A tyrosine on a loop of the target, a DUF1801 domain-containing protein from Piscirickettsiaceae, meets polar and nonpolar side chains alike from a 63-residue helical minibinder. Beside it, the target's strands present a hydrophobic patch bordered by charged residues.

Target sequence: MKTTFVTDLLQNWQTTKPNLYSIADRLYQCIKQQAPELIEKVKYGGILFYRTEAESSVICGVFVYQQHVSLEFSQGAQFEDVYQQLEGSGRFRRHLKFRNRNELDTKNLNYYLALAIHS

Starting binder sequence: QRFSISREEAEFLLDLAADELKDVKSEEGRRALGEELVAIMRQSGSISEEDAERLIEAALARR

Modelled complex:
Amino acid sequence: MKTTFVTDLLQNWQTTKPNLYSIADRLYQCIKQQAPELIEKVKYGGILFYRTEAESSVICGVFVYQQHVSLEFSQGAQFEDVYQQLEGSGRFRRHLKFRNRNELDTKNLNYYLALAIHS
Amino acid sequence: QRFSISREEAEFLLDLAADELKDVKSEEGRRALGEELVAIMRQSGSISEEDAERLIEAALARR
Repeated sequence: MKTTFVTDLLQNWQTTKPNLYSIADRLYQCIKQQAPELIEKVKYGGILFYRTEAESSVICGVFVYQQHVSLEFSQGAQFEDVYQQLEGSGRFRRHLKFRNRNELDTKNLNYYLALAIHS
Repeated sequence: QRFSISREEAEFLLDLAADELKDVKSEEGRRALGEELVAIMRQSGSISEEDAERLIEAALARR
């Protein structure tokens, strides 16, 4: 059974926040390309990606806020943050914030995404 | 009052909300952002408005 909630959420972002949508859609496509086996679910207004059906297996998520898009890493506190770009003060979680398309490159998306996928 | 979501999910959402609120210092600005965060959390129907509001109030208190 395929959930339509991801499609609905992407369409909503495209309509309501098109500039931020372009960032979120790129993040979504990058995750799908690098780890097509991940299970995706819509929760809490964002897209979460899981290794298995278990809730504890979440590895990252994409959220669109008022002025930025966040890529959340459930175990980001354990990453080797060589570029020192991770934000957040939680015990386990870290994130990257993107305000425009250029930041996908300058915030080293592929480096951090590879850490999340292969951790 | 307990949330209808798990403890782990509630902690996740509190961390998200607190981080979004951390740099907003005025009370009016924090409340306005809190209302938007409630709206965002409810978009997919995965949490009730009441639970989202309680989470946001908890995050606002963390200043």

All structures and outcomes here are computed predictions, not laboratory measurements.

The tyrosine is Tyr44. The binder's first helix runs from it across target Phe63 toward His95 and Lys97, while the second helix rests against target Tyr65 and Gln66. Each mutant alters the working design, the best binder up to that point.

## Phe12Trp

Phe12Trp makes no appreciable difference to predicted binding and is not kept. Binder Phe12, in the first helix, lies against target Tyr44, Phe63 and Arg93. Tryptophan retains Phe63 and Arg93 but exchanges Tyr44 for Leu48, Val58 and Glu72, so this patch appears to accept either aromatic ring.

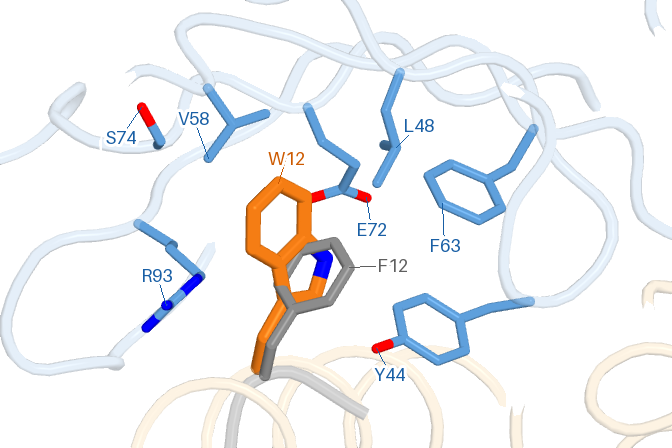
Phe12Trp near target Tyr44, Leu48, Phe63 and Arg93, with the old side chain gray, the new one orange and target residues blue. The close-ups each come from a single predicted structure, whose polar contacts are dashed; some don't hold up in repeat predictions, and the text doesn't count them.

## Ile40Glu

The predicted effect of Ile40Glu is to reduce binding. Binder Ile40, in the second helix, rests on target Tyr65, and the mutant cannot be placed reliably. A carboxylate is probably a poor substitute for hydrocarbon against this ring. Isoleucine stays.

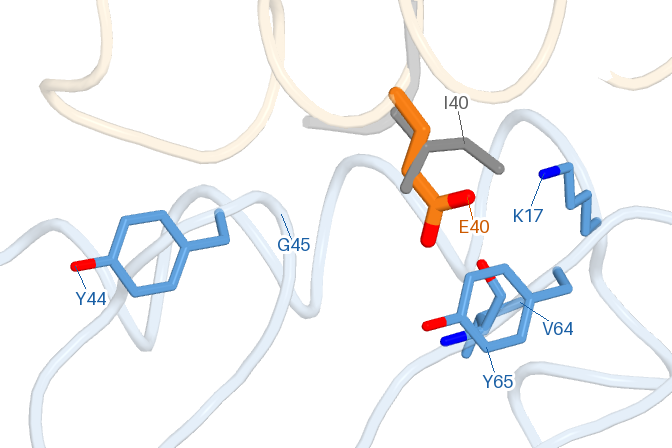
Ile40Glu laid onto the earlier pose, near target Gly45 and Tyr65.

## Glu20Pro

Versus the working design, Glu20Pro is predicted to bind worse and is dropped. Binder Glu20 touches target Tyr65, hydrogen-bonds to His68 and forms a salt bridge with Lys97. No dependable binding mode emerges with proline, which cannot make these polar bonds and may also distort the first helix.

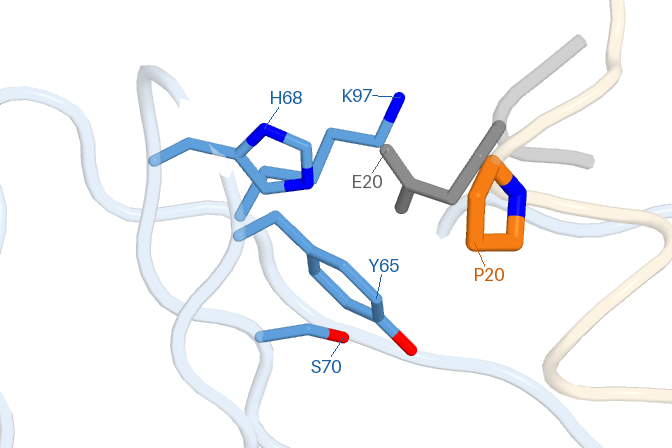
Glu20Pro with target Tyr65, His68, Ser70 and Lys97.

## Ile40Val

The Ile40Val mutant is expected to be about as able to bind as the working design, which stands. Valine preserves the contact with target Tyr44's neighbor in the site, Tyr65, and also touches Gly45, forming a hydrogen bond between backbones. Taken with the glutamate result, this suggests that nonpolar character matters more here than exact size.

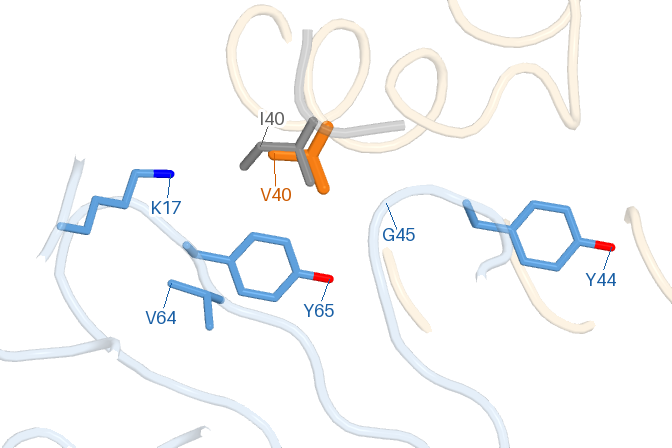
Ile40Val near target Gly45 and Tyr65.

## Ile47Leu

With Ile47Leu, predicted engagement remains about steady, and isoleucine is retained. This binder loop residue only grazes target Tyr44, and leucine makes no lasting contact. Elsewhere, binder Asp23 gains a hydrogen bond to target His95 while binder Ser44 loses one to the Tyr44 backbone, shifts that may offset each other.

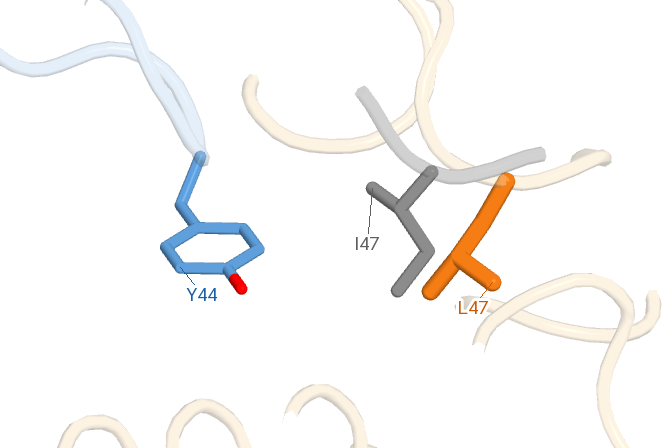
Ile47Leu beside target Tyr44.

## Glu36Trp

Glu36Trp is computed to bind worse and is discarded. Binder Glu36, in the second helix, lies against target Gln66, whereas the mutant's position on the target is uncertain. A bulky indole may fit this polar edge less well than a flexible glutamate.

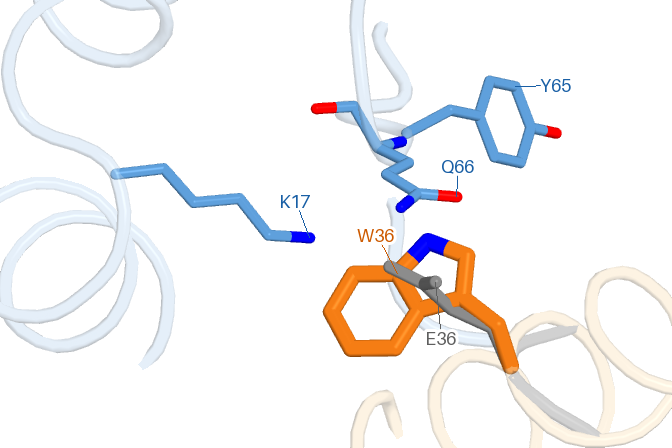
Glu36Trp laid onto the earlier pose, near target Tyr65 and Gln66.

## Asp19His

Asp19His lowers predicted binding, so aspartate remains. In the first helix, binder Asp19 touches and hydrogen-bonds to target His95. The histidine mutant yields no trustworthy complex, perhaps because a larger, mostly neutral ring cannot replace a compact carboxylate in these basic surroundings.

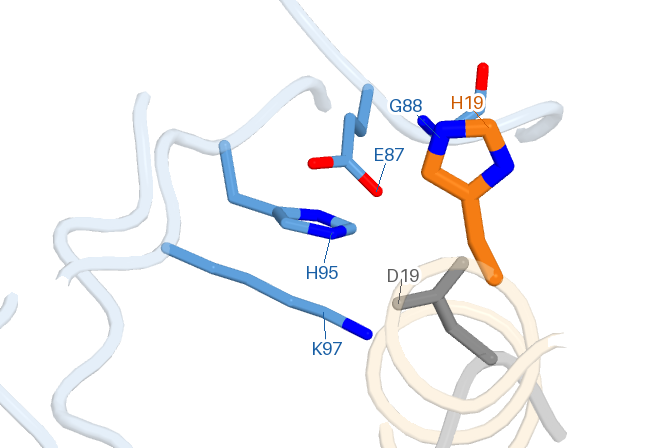
Asp19His laid onto the earlier pose, near target Gly88, His95 and Lys97.

## Met41Phe

Compared with the working design, Met41Phe is predicted to bind better and is carried forward. Both side chains at this second-helix position only brush target Tyr44 and Gly45, so the contacts do not explain the gain. The rigid ring may steady the binder's own packing behind the interface.

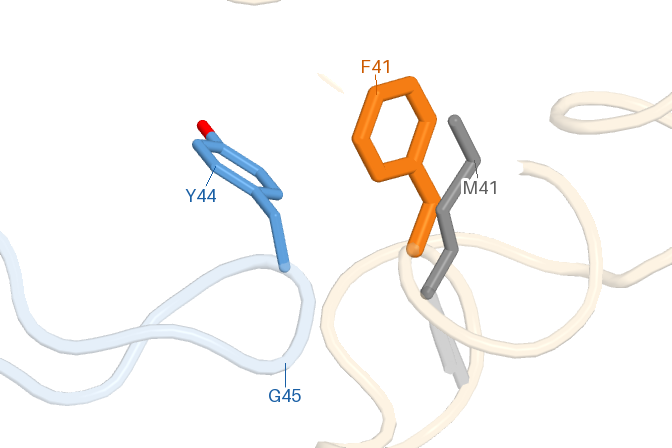
Met41Phe near target Tyr44 and Gly45.

## Gln43Arg

Gln43Arg is expected to leave the binder less able to bind and is not adopted. Binder Gln43, at the end of the second helix, skims target Asn12 and Gly45, while arginine skims only Asn12. Binder Ser46 stops resting on target Tyr44, though binder Ser44 starts to, and binder Lys22 reaches target Ser89. These small exchanges offer no clear cause.

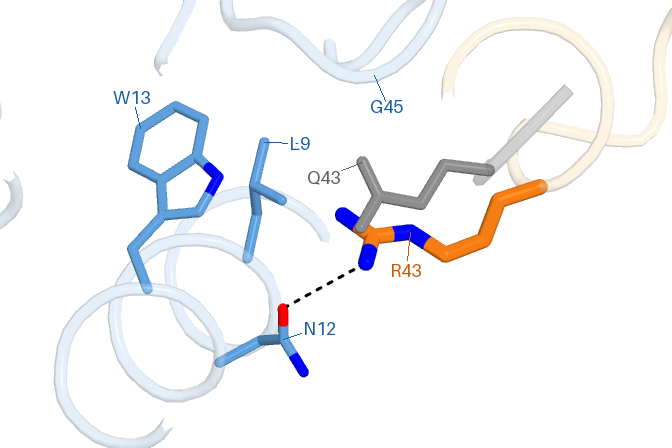
Gln43Arg near target Asn12, Trp13 and Gly45.

## Glu20Ser

With Glu20Ser, modelled engagement fades sharply, and glutamate stays. Binder Glu20 now hydrogen-bonds to target Ser70 while still meeting Tyr65 and pairing with Lys97. Serine, like proline, leaves the binding mode unresolved. Both lack glutamate's reach and negative charge, which suggests that the position needs those properties.

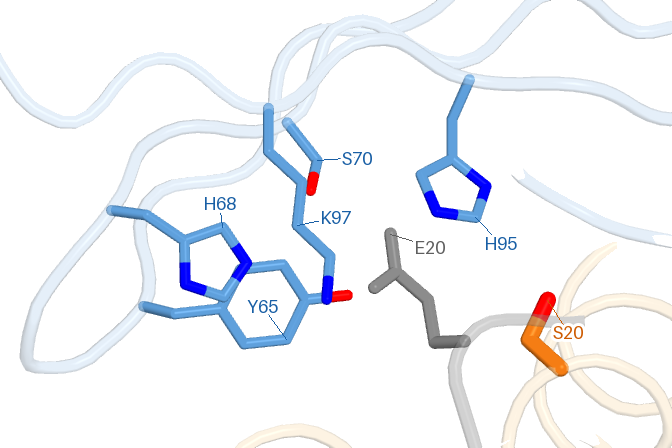
Glu20Ser laid onto the earlier pose, near target Tyr65, Ser70 and Lys97.

## Phe12Ile

Phe12Ile comes out far worse in predicted binding and is dropped. Binder Phe12 here spans target Tyr44, Leu48, Val58 and Arg93, and the isoleucine mutant finds no convincing placement. Because tryptophan is tolerated, the patch seems to need a broad aromatic surface that a smaller, branched side chain cannot supply.

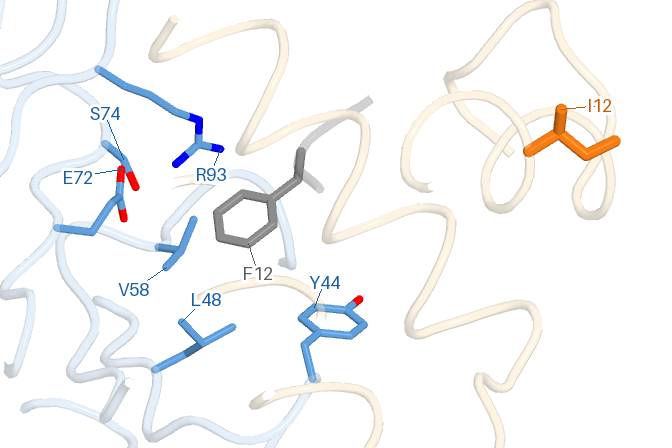
Phe12Ile laid onto the earlier pose, near target Tyr44, Leu48, Val58 and Arg93.

## Leu16Met

Leu16Met greatly boosts predicted binding and joins the working design. Binder Leu16, midway along the first helix, contacts target Phe63 and Glu72. Methionine keeps both and extends to Arg93, plausibly because its unbranched chain follows the surface more closely. Binder Ile5 also meets target Tyr44, and binder Ser6 and Glu9 gain hydrogen bonds to target Glu55 and Tyr50, respectively, although binder Phe12 leaves Tyr44.

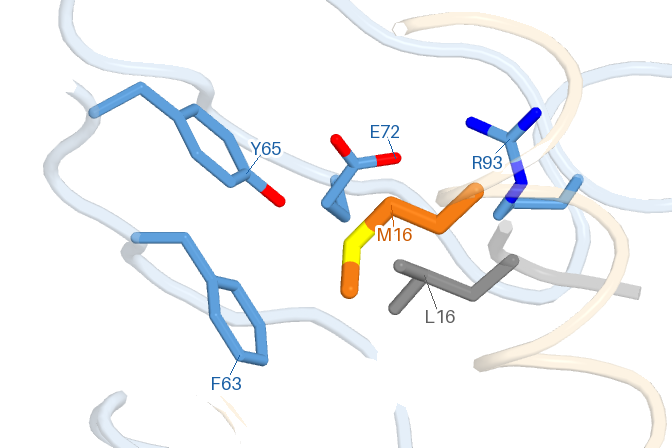
Leu16Met with target Phe63, Glu72 and Arg93.

## Phe41Met

Against the working design, the reversion Phe41Met is predicted to bind far worse, so phenylalanine remains. Either residue now rests on target Tyr44. Binder Ser6 loses its hydrogen bond to target Glu55, while binder Ser46 gains one to the Tyr44 backbone. This hardly accounts for so large a loss, but the preference for phenylalanine holds with either leucine or methionine at position 16.

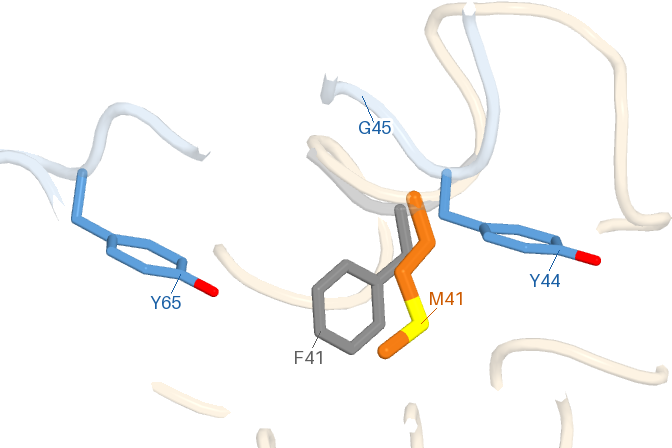
Phe41Met near target Tyr44, Gly45 and Tyr65.

## Met16Tyr

The Met16Tyr mutant is expected to be much less able to bind and is set aside. Methionine fits against target Phe63, Glu72 and Arg93, whereas tyrosine gives no reliable arrangement of the complex. Its rigid ring is probably too bulky for that space.

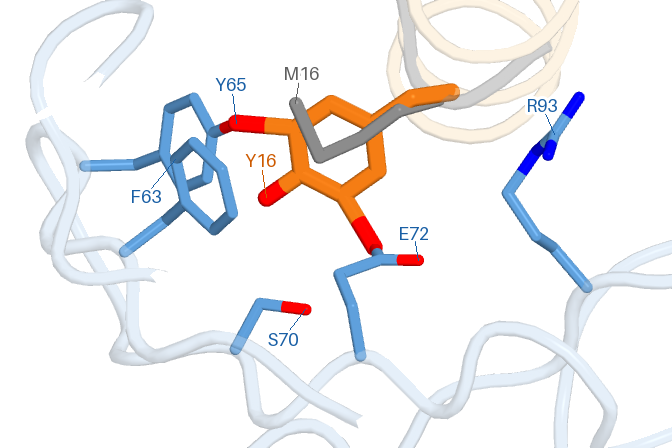
Met16Tyr with target Phe63, Tyr65, Glu72 and Arg93.

## Asp15Tyr

Predicted engagement falls steeply with Asp15Tyr, and aspartate is kept. Binder Asp15, in the first helix, holds target Arg93 through a salt bridge and a backbone hydrogen bond. The mutant cannot be docked with confidence, probably because tyrosine removes the complementary charge and adds bulk beside the arginine.

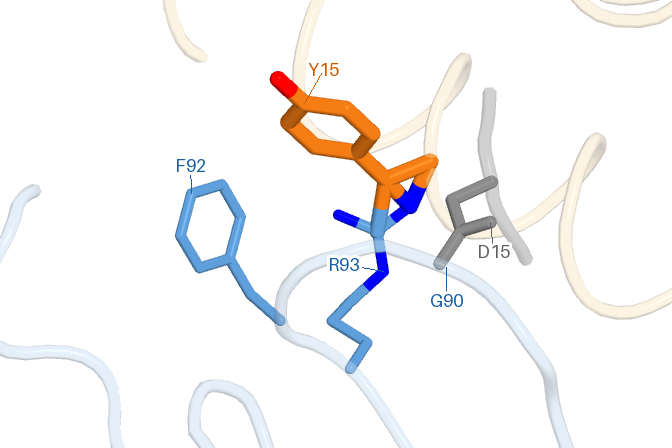
Asp15Tyr near target Gly90, Phe92 and Arg93.

## Ser6His

Ser6His is computed to bind far worse and is not retained. Binder Ser6, in the loop before the first helix, hydrogen-bonds to target Glu55, whereas histidine makes no persistent contact. Binder Ile5 also leaves target Tyr44, and binder Glu9 loses its hydrogen bond to target Tyr50. The larger side chain may unsettle this whole end of the interface.

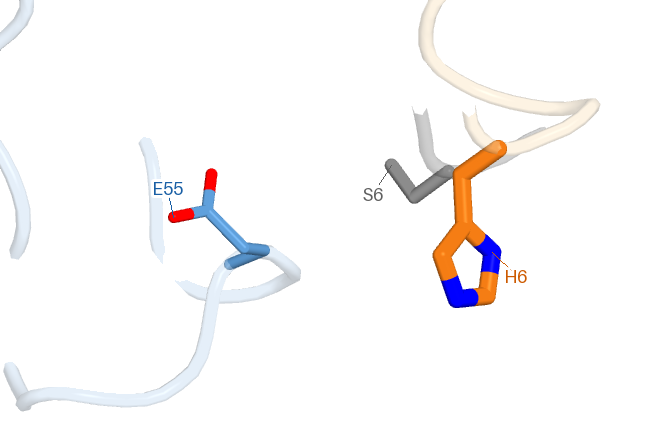
Ser6His beside target Glu55.

## Ser6Pro

Ser6Pro strengthens predicted binding and is carried forward. Proline rests against target Glu55 without serine's hydrogen bond, so the loss of that bond alone is unlikely to explain the histidine result. Binder Glu9 moves away from the like-charged Glu55, and binder Asp19 gains contact with target Gly88 and hydrogen bonds to Ser89, although binder Ile40 loses a backbone bond to target Gly45. A compact, rigid proline may help position the start of the helix.

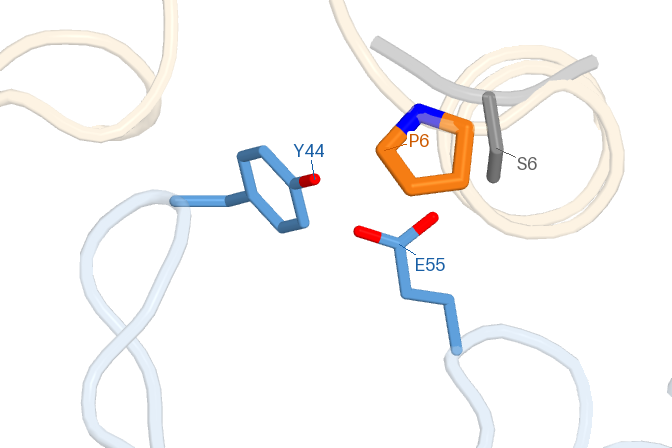
Ser6Pro near target Tyr44 and Glu55.

## Leu13Phe

Versus the working design, Leu13Phe is predicted to bind worse, and leucine stays. Binder Leu13, in the first helix, touches target Tyr44, and phenylalanine additionally reaches Leu48 and Phe63. However, binder Phe12 loses Leu48, and binder Glu9 and Glu20 approach the like-charged target Glu55 and Glu72, respectively. Crowding and repulsion may outweigh both the added contact and a regained salt bridge between binder Asp15 and target Arg93.

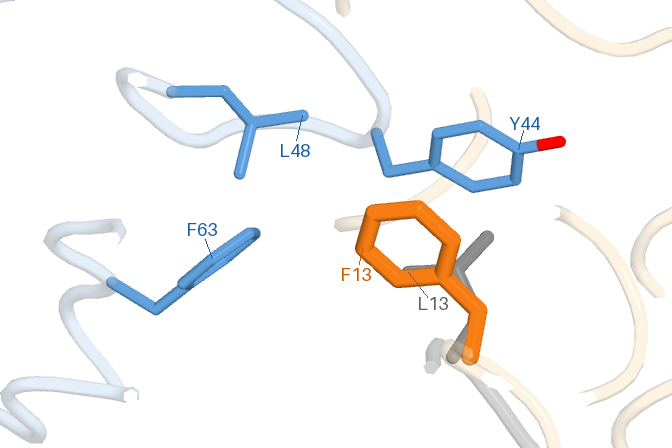
Leu13Phe with target Tyr44, Leu48 and Phe63.

## Met16Tyr with Pro6 present

Met16Tyr is again expected to leave the binder much less able to bind and is discarded. Tyrosine keeps target Glu72 but abandons Phe63 and Arg93, lying against Tyr65, Ser70 and His95 and hydrogen-bonding to His68. Despite some new contacts elsewhere, binder Phe12 loses target Phe63, and binder Asp15 and Asp19 lose their bonds to target Arg93. The ring apparently cannot occupy methionine's place and disturbs its neighbors.

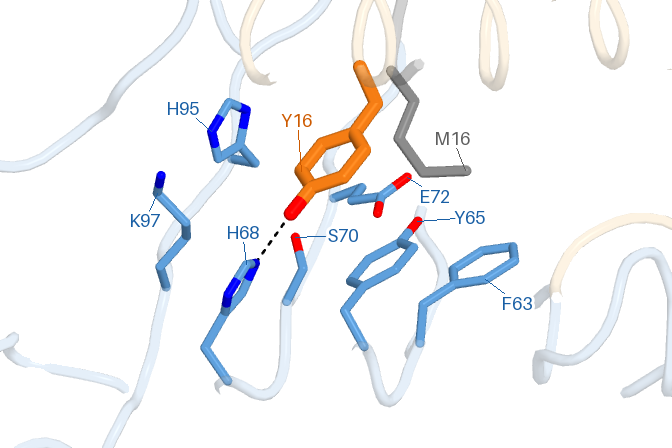
Met16Tyr with target Phe63, Tyr65, His68, Ser70, Glu72 and His95.

## What the predictions favor

The best design overall is Ser6Pro/Leu16Met/Met41Phe, with a confidently modelled interface and far better predicted binding than the starting design.

Final binder sequence: QRFSIPREEAEFLLDMAADELKDVKSEEGRRALGEELVAIFRQSGSISEEDAERLIEAALARR

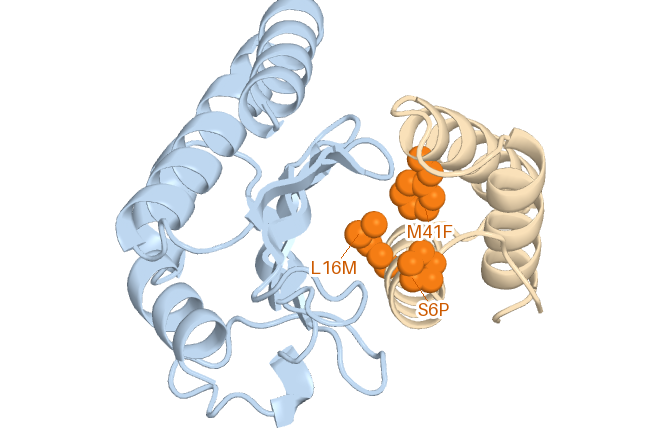
The final complex, with the target pale blue, the binder pale orange and side chains that differ from the start shown as orange spheres.

The predictions favor a first helix that covers the target's Leu48 and Phe63 patch with an aromatic residue at position 12 and a flexible methionine at 16. Around target Tyr44, they favor leucine at binder position 13 and phenylalanine at 41. Binder Glu9 and Ser46 also bond to this loop, though neither is varied here. Target Tyr65 suits isoleucine or valine at binder position 40, and proline at 6 is preferred beside target Glu55.

The basic rim favors acidic partners: binder Asp15 and Asp19 near target Arg93, Ser89 and His95, and binder Glu20 opposite target Lys97. Substitutions to avoid are those that remove these carboxylates, put isoleucine at 12 or glutamate at 40, place arginine at 43, or introduce aromatic rings at 6, 13, 16 or 36. In these models, extra contact at a single position does not help when it comes at the expense of neighboring residues.